Mutating an antibody Fv against the bulb-type lectin domain of At1g11300

The starting design was an antibody Fv modelled against the bulb-type lectin domain of At1g11300, a G-type lectin S-receptor-like serine/threonine-protein kinase from Arabidopsis thaliana. All structures and outcomes here came from computation, with no affinity measured.

Target sequence: QERAFFSGKLNDSETIVSSFRTFRFGFFSPVNSTSRYAGIWYNSVSVQTVIWVANKDKPINDSSGVISVSQDGNLVVTDGQRRVLWSTNVSTQASANSTVAELLDSGNLVLKEASSDAYLWESF

Starting design: VH: QVQLQESGPGLVKPSQTLSLTCSFSGFSLSTSGMGVGWIRQPSGKGLEWLAHIFFRDHKLYNPSLKSRLTISKDTSKNQVSLKITSVTAADTAVYFCARANLKTPGLDSWGQGTLVTVSS VL: DIQMTQSTSSLSASVGDRVTITCRASWSMFNSLNWYQQKPGKAVKLLIYVASKLQSGVPSRFSGSGSGTDYTLTISSLQQEDFATYFCQQPFSGRMTFGQGTKLEIK

Backbone model:
Amino acid sequence: QERAFFSGKLNDSETIVSSFRTFRFGFFSPVNSTSRYAGIWYNSVSVQTVIWVANKDKPINDSSGVISVSQDGNLVVTDGQRRVLWSTNVSTQASANSTVAELLDSGNLVLKEASSDAYLWESF
Amino acid sequence: QVQLQESGPGLVKPSQTLSLTCSFSGFSLSTSGMGVGWIRQPSGKGLEWLAHIFFRDHKLYNPSLKSRLTISKDTSKNQVSLKITSVTAADTAVYFCARANLKTPGLDSWGQGTLVTVSS
Amino acid sequence: DIQMTQSTSSLSASVGDRVTITCRASWSMFNSLNWYQQKPGKAVKLLIYVASKLQSGVPSRFSGSGSGTDYTLTISSLQQEDFATYFCQQPFSGRMTFGQGTKLEIK
């Protein structure tokens, strides 16, 4: 069952897809590479076409990576040793239980409280 | 045939609000995946993206200008509007609107552009 | 933010020449790169999207190639109507950005 948002975690094999199936967010590897990046790409374009990457400077070299909403309400990318490779780094009163990450059909990834339309962070 | 045309005031005084309208035909913002973007080009310089608005009223703004920009649409009139507050001479440029199609990357149809000069 | 650099600001060529225009990104683009043509008095035209796909209605003498950080636009046999400024552009990657442009002039 495909979804446009999550509030817990995505492991290496899991993705979210925007409501009209335009964009997908999750882990990918460049062609001919085993490096893993968390990013956003066009769902329906046959050639790999990536529009955003979280951990540009710190690839994961296996399938151990996790994308999650941490206890402080930030979106983070961690490796199999639980090292934080990327974080939204927002100062907020939100917690993991009240915070969702949502992929919009514009290609914007947003972090918000479940009960609010205000964004805590956005990828654009 | 897809066509877009920009209209604007031509001349705006510093500190005022610049209002631009994109009128288009040959597509509708009610169609899934459709959007309109605004791009500007100061004289002798490159292209600078300003904002996009999409069929579900999702909006994207250039982060460096976001506090000054408001984009909106009127789907029944096939129009998109952009407002830029507190203008200065740095906002003098040719302003373009263009169609964005989320199913295929790129700005696939552009208007001719309209010159806006900010001068006292 | 990903910066797009077109190292050549101006290029002179003759009709019939093969012309190559380059664009370098500050980080891997993963084919998320478009090419545009701008002529004075005319609307900007999308030529190439997804690094290598030819937009409908664009002559086959135009082609795009590249990967990683280095991308090229090639005109296989230059025509009189091809003298224009060419921009590369990354869409939606954090902040949509254009290269500085390469002006193709008659020799």

Numbering runs sequentially along each chain, and antibody residues are marked heavy or light. In CDR-H2, heavy F55 and R56 lay against target F20, with the arginine forming a salt bridge to target D105. Nearby, heavy F54, H58 and L60 covered target L104, S106, N108 and F124. Light W27 and F30 supplied aromatic contacts, while light S93 made a backbone-to-backbone hydrogen bond with target I51. Each mutant was compared with its parent, the best design up to that point.

1. Heavy F55R/H58E with light S93N was predicted to bind worse. Heavy E58 gained hydrogen bonds to target S106, but heavy R55 lost the phenylalanine's contact with target D105, and heavy S32 and R56 left target F20. The looser packing may have outweighed the new bonds, though no single mutation could be blamed.

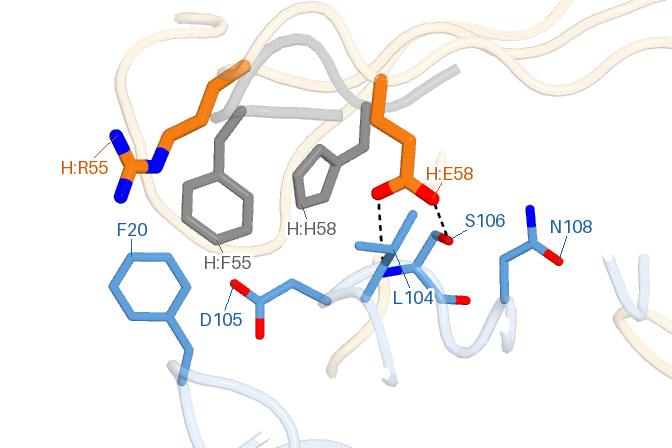
Heavy H58E and F55R near target F20, L104, D105 and S106, with old side chains gray, new ones orange and target residues blue. These views use one predicted model apiece and draw its polar contacts as dashes; a bond that most other predictions lack is treated as absent in the text.

2. Heavy P105Y with light W27K/S93V made predicted binding far worse. In the parent, heavy P105 rested against target Y42, and light W27 against target Y37, V53 and K56. The mutant could not be placed reliably, so its contacts offered no explanation.

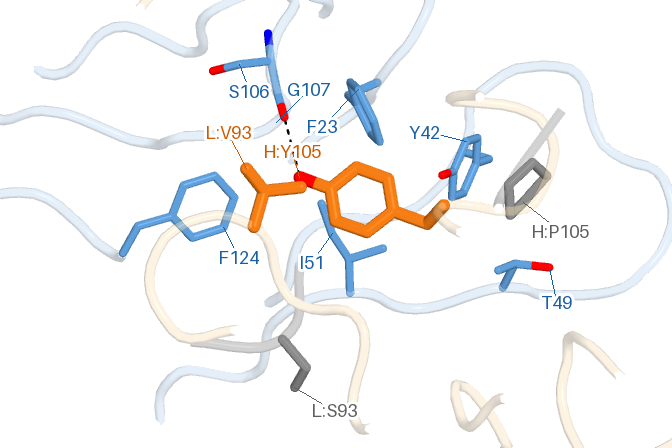
Heavy P105Y and light S93V, with target Y42, T49, I51 and F124.

3. Heavy R56D alone was predicted to bind far worse. Aspartate kept neither the salt bridge to target D105 nor the contact with target F20. This site probably suited arginine because its long chain could lie along a ring while its positive tip paired with an acid.

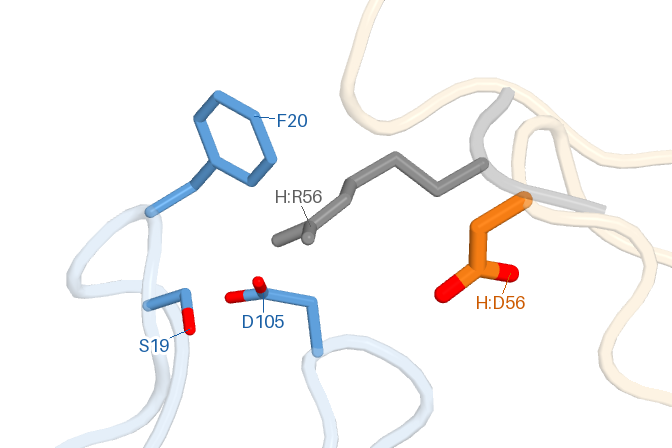
Heavy R56D beside target S19, F20 and D105.

4. Light W27E left predicted binding about the same. Glutamate traded the tryptophan's packing against target Y37, V53 and K56 for a salt bridge to that lysine. The charge pair may have made up for the lost surface, and the parent was kept.

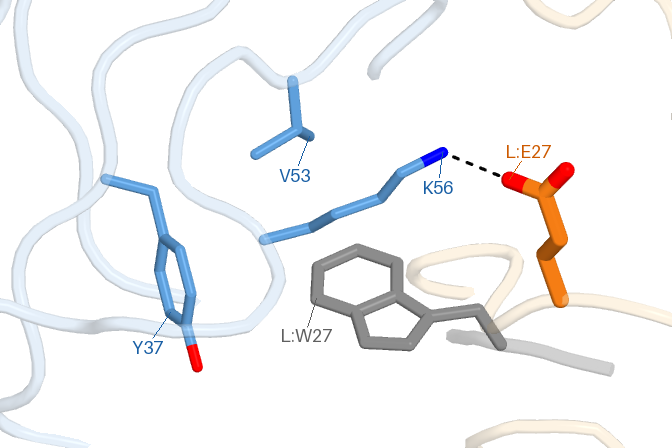
Light W27E beside target Y37, V53 and K56.

5. The mutant combining heavy L60Y with light M29I/V50W was predicted to bind worse. Heavy Y60 hydrogen-bonded to target S106, light W50 reached target Y42, V45 and T49, and light I29 stayed peripheral. However, the Fv shifted, and heavy F54 and F55 lost contacts, suggesting that added bulk disturbed the existing fit.

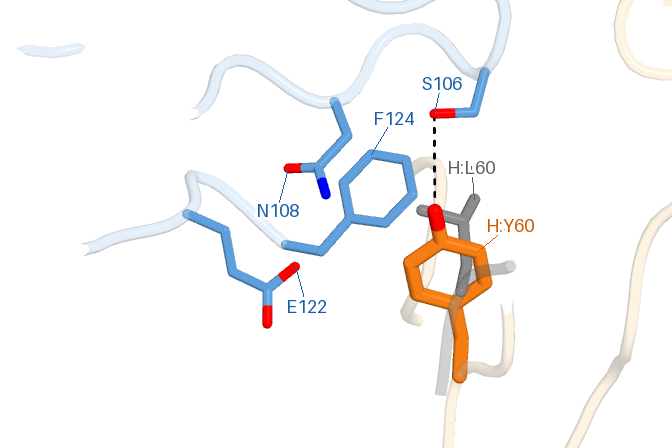
Heavy L60Y among target S106, N108, E122 and F124.

6. With heavy H58R/L60M/L102F, predicted binding was far worse. The Fv adopted a different pose: heavy F102 lay near target I51 and F124, whereas the leucine had met target T22 and F23. Heavy R58 bonded to the backbone of target E122, and heavy M60 had no stable partner. The new contacts apparently could not replace the original arrangement.

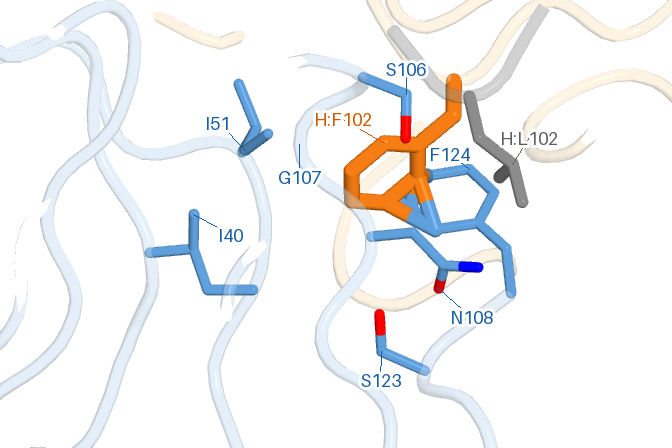
Heavy L102F near target I51, S106, N108 and F124, with the old binder laid onto the new pose.

7. Light W27Q was predicted to bind worse. Glutamine still touched target K56 but lost target Y37 and V53. It offered neither tryptophan's broad ring nor glutamate's charge, which may explain why it fell behind where glutamate had held level.

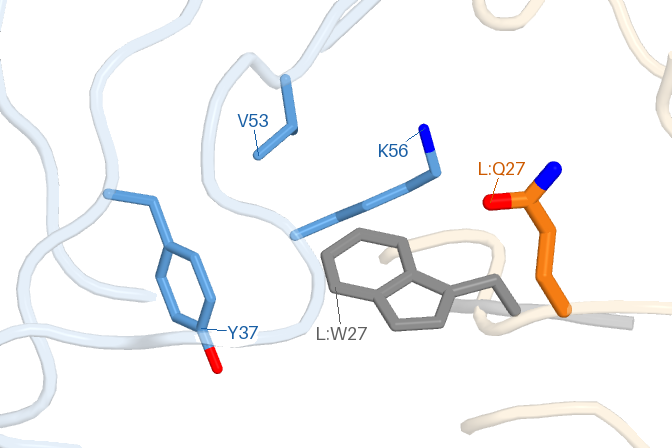
Light W27Q beside target Y37, V53 and K56.

8. For heavy S32G/R56D with light W27Q, predicted binding was probably worse. In a changed pose, heavy D56 formed a salt bridge with target R21 but also approached the like-charged target E2. Heavy G32 and light Q27 held no lasting contacts. The starting design remained the parent.

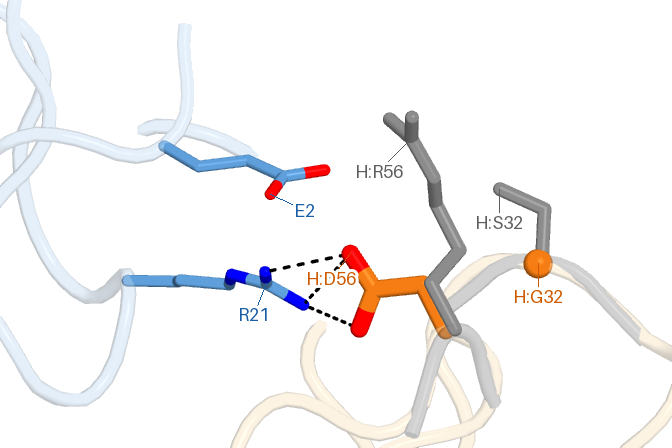
Heavy R56D and S32G with target E2 and R21, the old binder laid onto the new pose.

9. Heavy H58D with light W27Q/S93N was predicted to bind better and became the parent. Heavy D58 met target S106, where histidine had met target L104, and light N93 kept the backbone bond to target I51. Light Q27 only grazed target K56, but light F30 took up target Y37 and V53, the tryptophan's former partners. Since light W27Q alone had been unfavorable, the gain presumably depended on one or both of its companions.

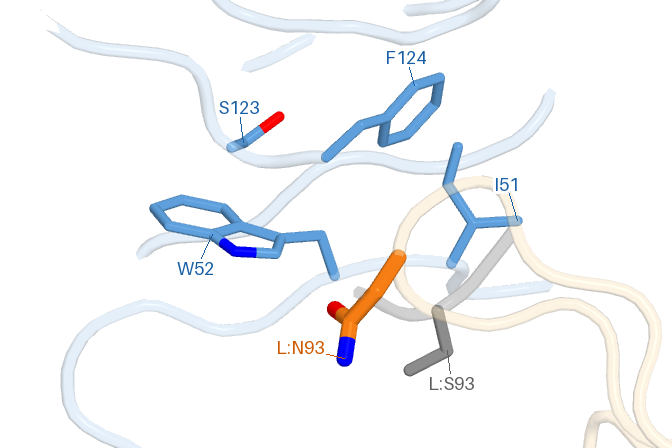
Light S93N near target I51, W52, S123 and F124.

10. Adding heavy D58E/T104G and light K53R gave a mutant predicted to bind better, and all three were carried forward. One methylene longer than aspartate, heavy E58 reached target L104 and hydrogen-bonded to both the backbone and side chain of target S106. Heavy G104 remained at the margin, and light R53 touched target V47 as lysine had. The glutamate was the most plausible contributor, but it was not tested alone, and the same bonds had not rescued mutant 1.

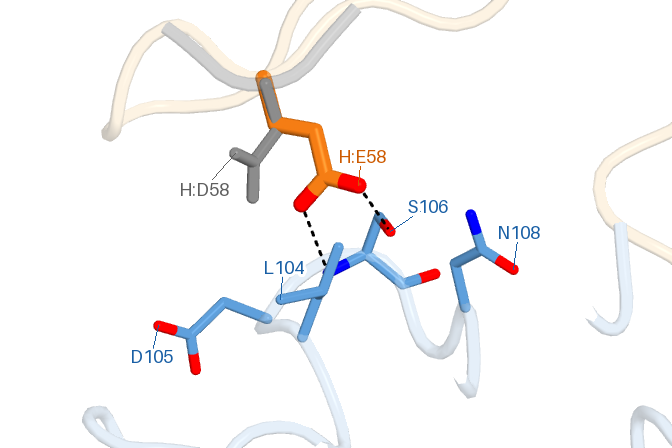
Heavy D58E among target L104, D105, S106 and N108.

11. On this parent, heavy R56D was predicted to bind far worse. Without the arginine that had engaged target F20 and D105, the model found no dependable placement for the Fv. The gains elsewhere had apparently not made that residue dispensable.

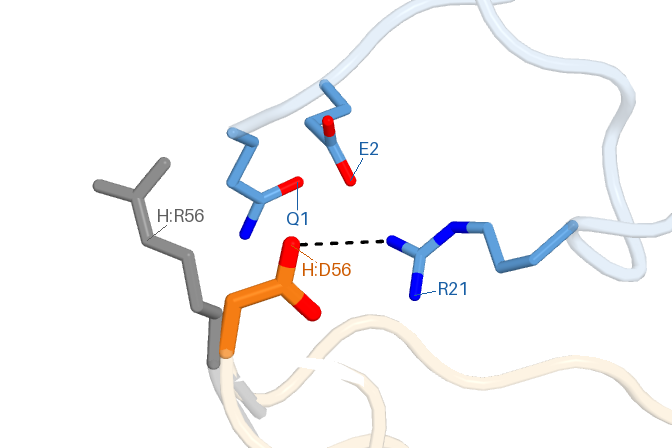
Heavy R56D with target Q1, E2 and R21, the old binder laid onto the new pose.

12. Heavy E58H with light V50W/N93S led to far worse predicted binding. Heavy H58 touched target F124 and lacked the glutamate's bonds to target S106, while light S93 still bonded to target I51. As in mutant 5, light W50 spread over target Y42, V45 and T49, the Fv shifted, and heavy F55 left target F20. Both the missing bonds and the bulky ring may have contributed.

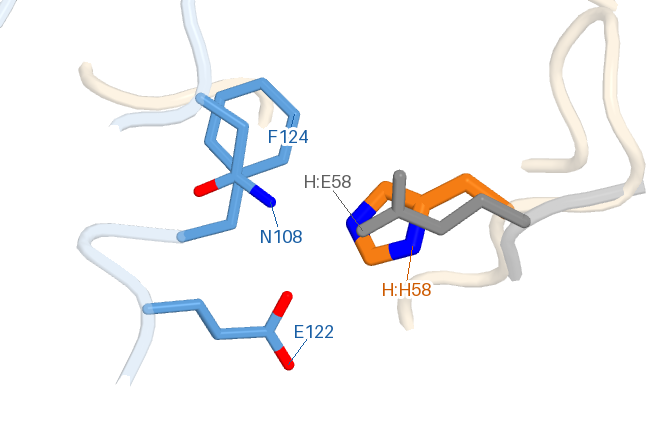
Heavy E58H near target N108, E122 and F124, with the old binder laid onto the new pose.

13. Light N31G was predicted to bind slightly better and was retained. Neither the parent's asparagine nor the glycine held a consistent target contact, although light F92 gained one with target V53. Any benefit was probably indirect, perhaps through glycine's greater backbone freedom.

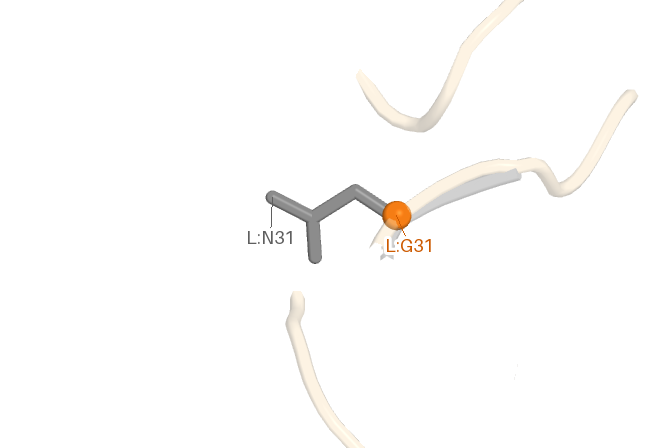
Light N31G, with no target residue close enough to be drawn.

14. Predicted binding was essentially unchanged by heavy K103Q, so the parent stayed. Glutamine hydrogen-bonded to target S44, which lysine had simply leaned against, while heavy L102 lost target Y42. The small gain and loss may have cancelled.

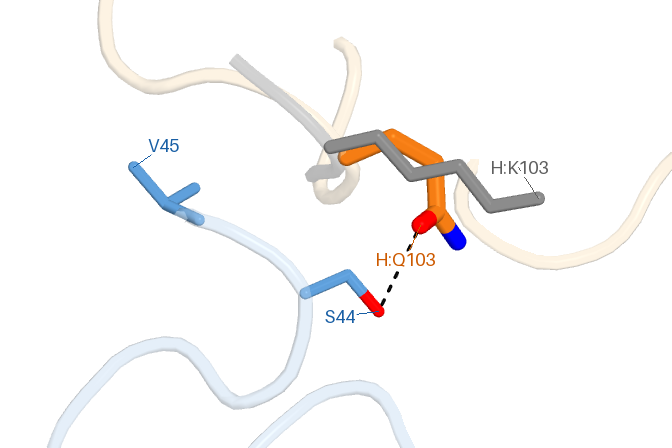
Heavy K103Q beside target S44 and V45.

15. Heavy G33V/F55R with light N93G was predicted to bind far worse. Heavy V33 only brushed the target, and light G93 lost the backbone bond to target I51. Heavy R55 kept target F20 but gave up target T22 and D105, and heavy R56 lost its salt bridge. Adjacent arginines may have interfered with each other, although that bridge had survived the same pairing in mutant 1.

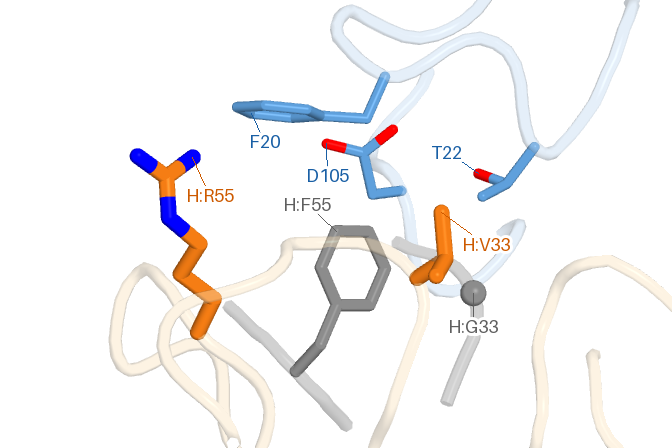
Heavy F55R and G33V near target F20, T22 and D105.

The best design overall was mutant 13, which carried heavy H58E/T104G and light W27Q/N31G/K53R/S93N relative to the start. It was predicted to bind far better than the starting design, and its interface was modelled with confidence.

Final design: VH: QVQLQESGPGLVKPSQTLSLTCSFSGFSLSTSGMGVGWIRQPSGKGLEWLAHIFFRDEKLYNPSLKSRLTISKDTSKNQVSLKITSVTAADTAVYFCARANLKGPGLDSWGQGTLVTVSS VL: DIQMTQSTSSLSASVGDRVTITCRASQSMFGSLNWYQQKPGKAVKLLIYVASRLQSGVPSRFSGSGSGTDYTLTISSLQQEDFATYFCQQPFNGRMTFGQGTKLEIK

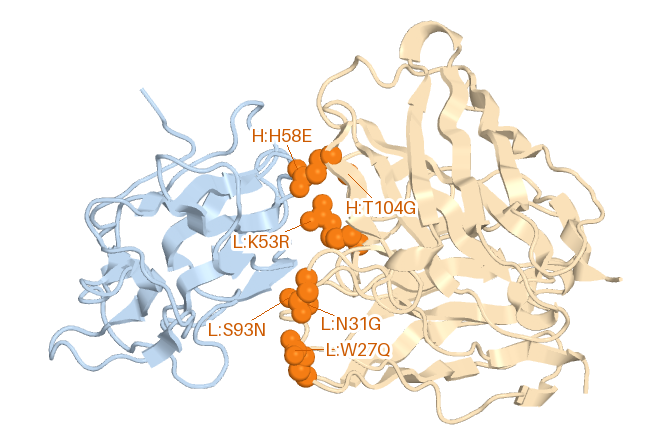
The whole final complex, with the target pale blue, the binder pale orange and side chains that differ from the start as orange spheres.

Against this target, the predictions favored a CDR-H2 that combined an aromatic ring, a positive charge and a hydrogen-bond acceptor. The clearest evidence was for arginine at heavy 56, facing target F20 and D105. Combined mutants also supported phenylalanine at heavy 55 and glutamate at heavy 58, the latter bonded to target S106. In the best design, light F30 and F92 covered the hydrophobic surface around target Y37, I51 and V53, though neither was varied, and light N93 held the backbone of target I51. Light 27 could do without tryptophan if it was acidic or accompanied by suitable mutations, and glycine was slightly preferred at light 31.

The predictions most clearly disfavored aspartate at heavy 56. Arginine at heavy 55 and tryptophan at light 50 also looked worth avoiding, although both were tried only in combinations. More broadly, they favored refining the existing pose over new contacts that came with a displaced CDR-H2.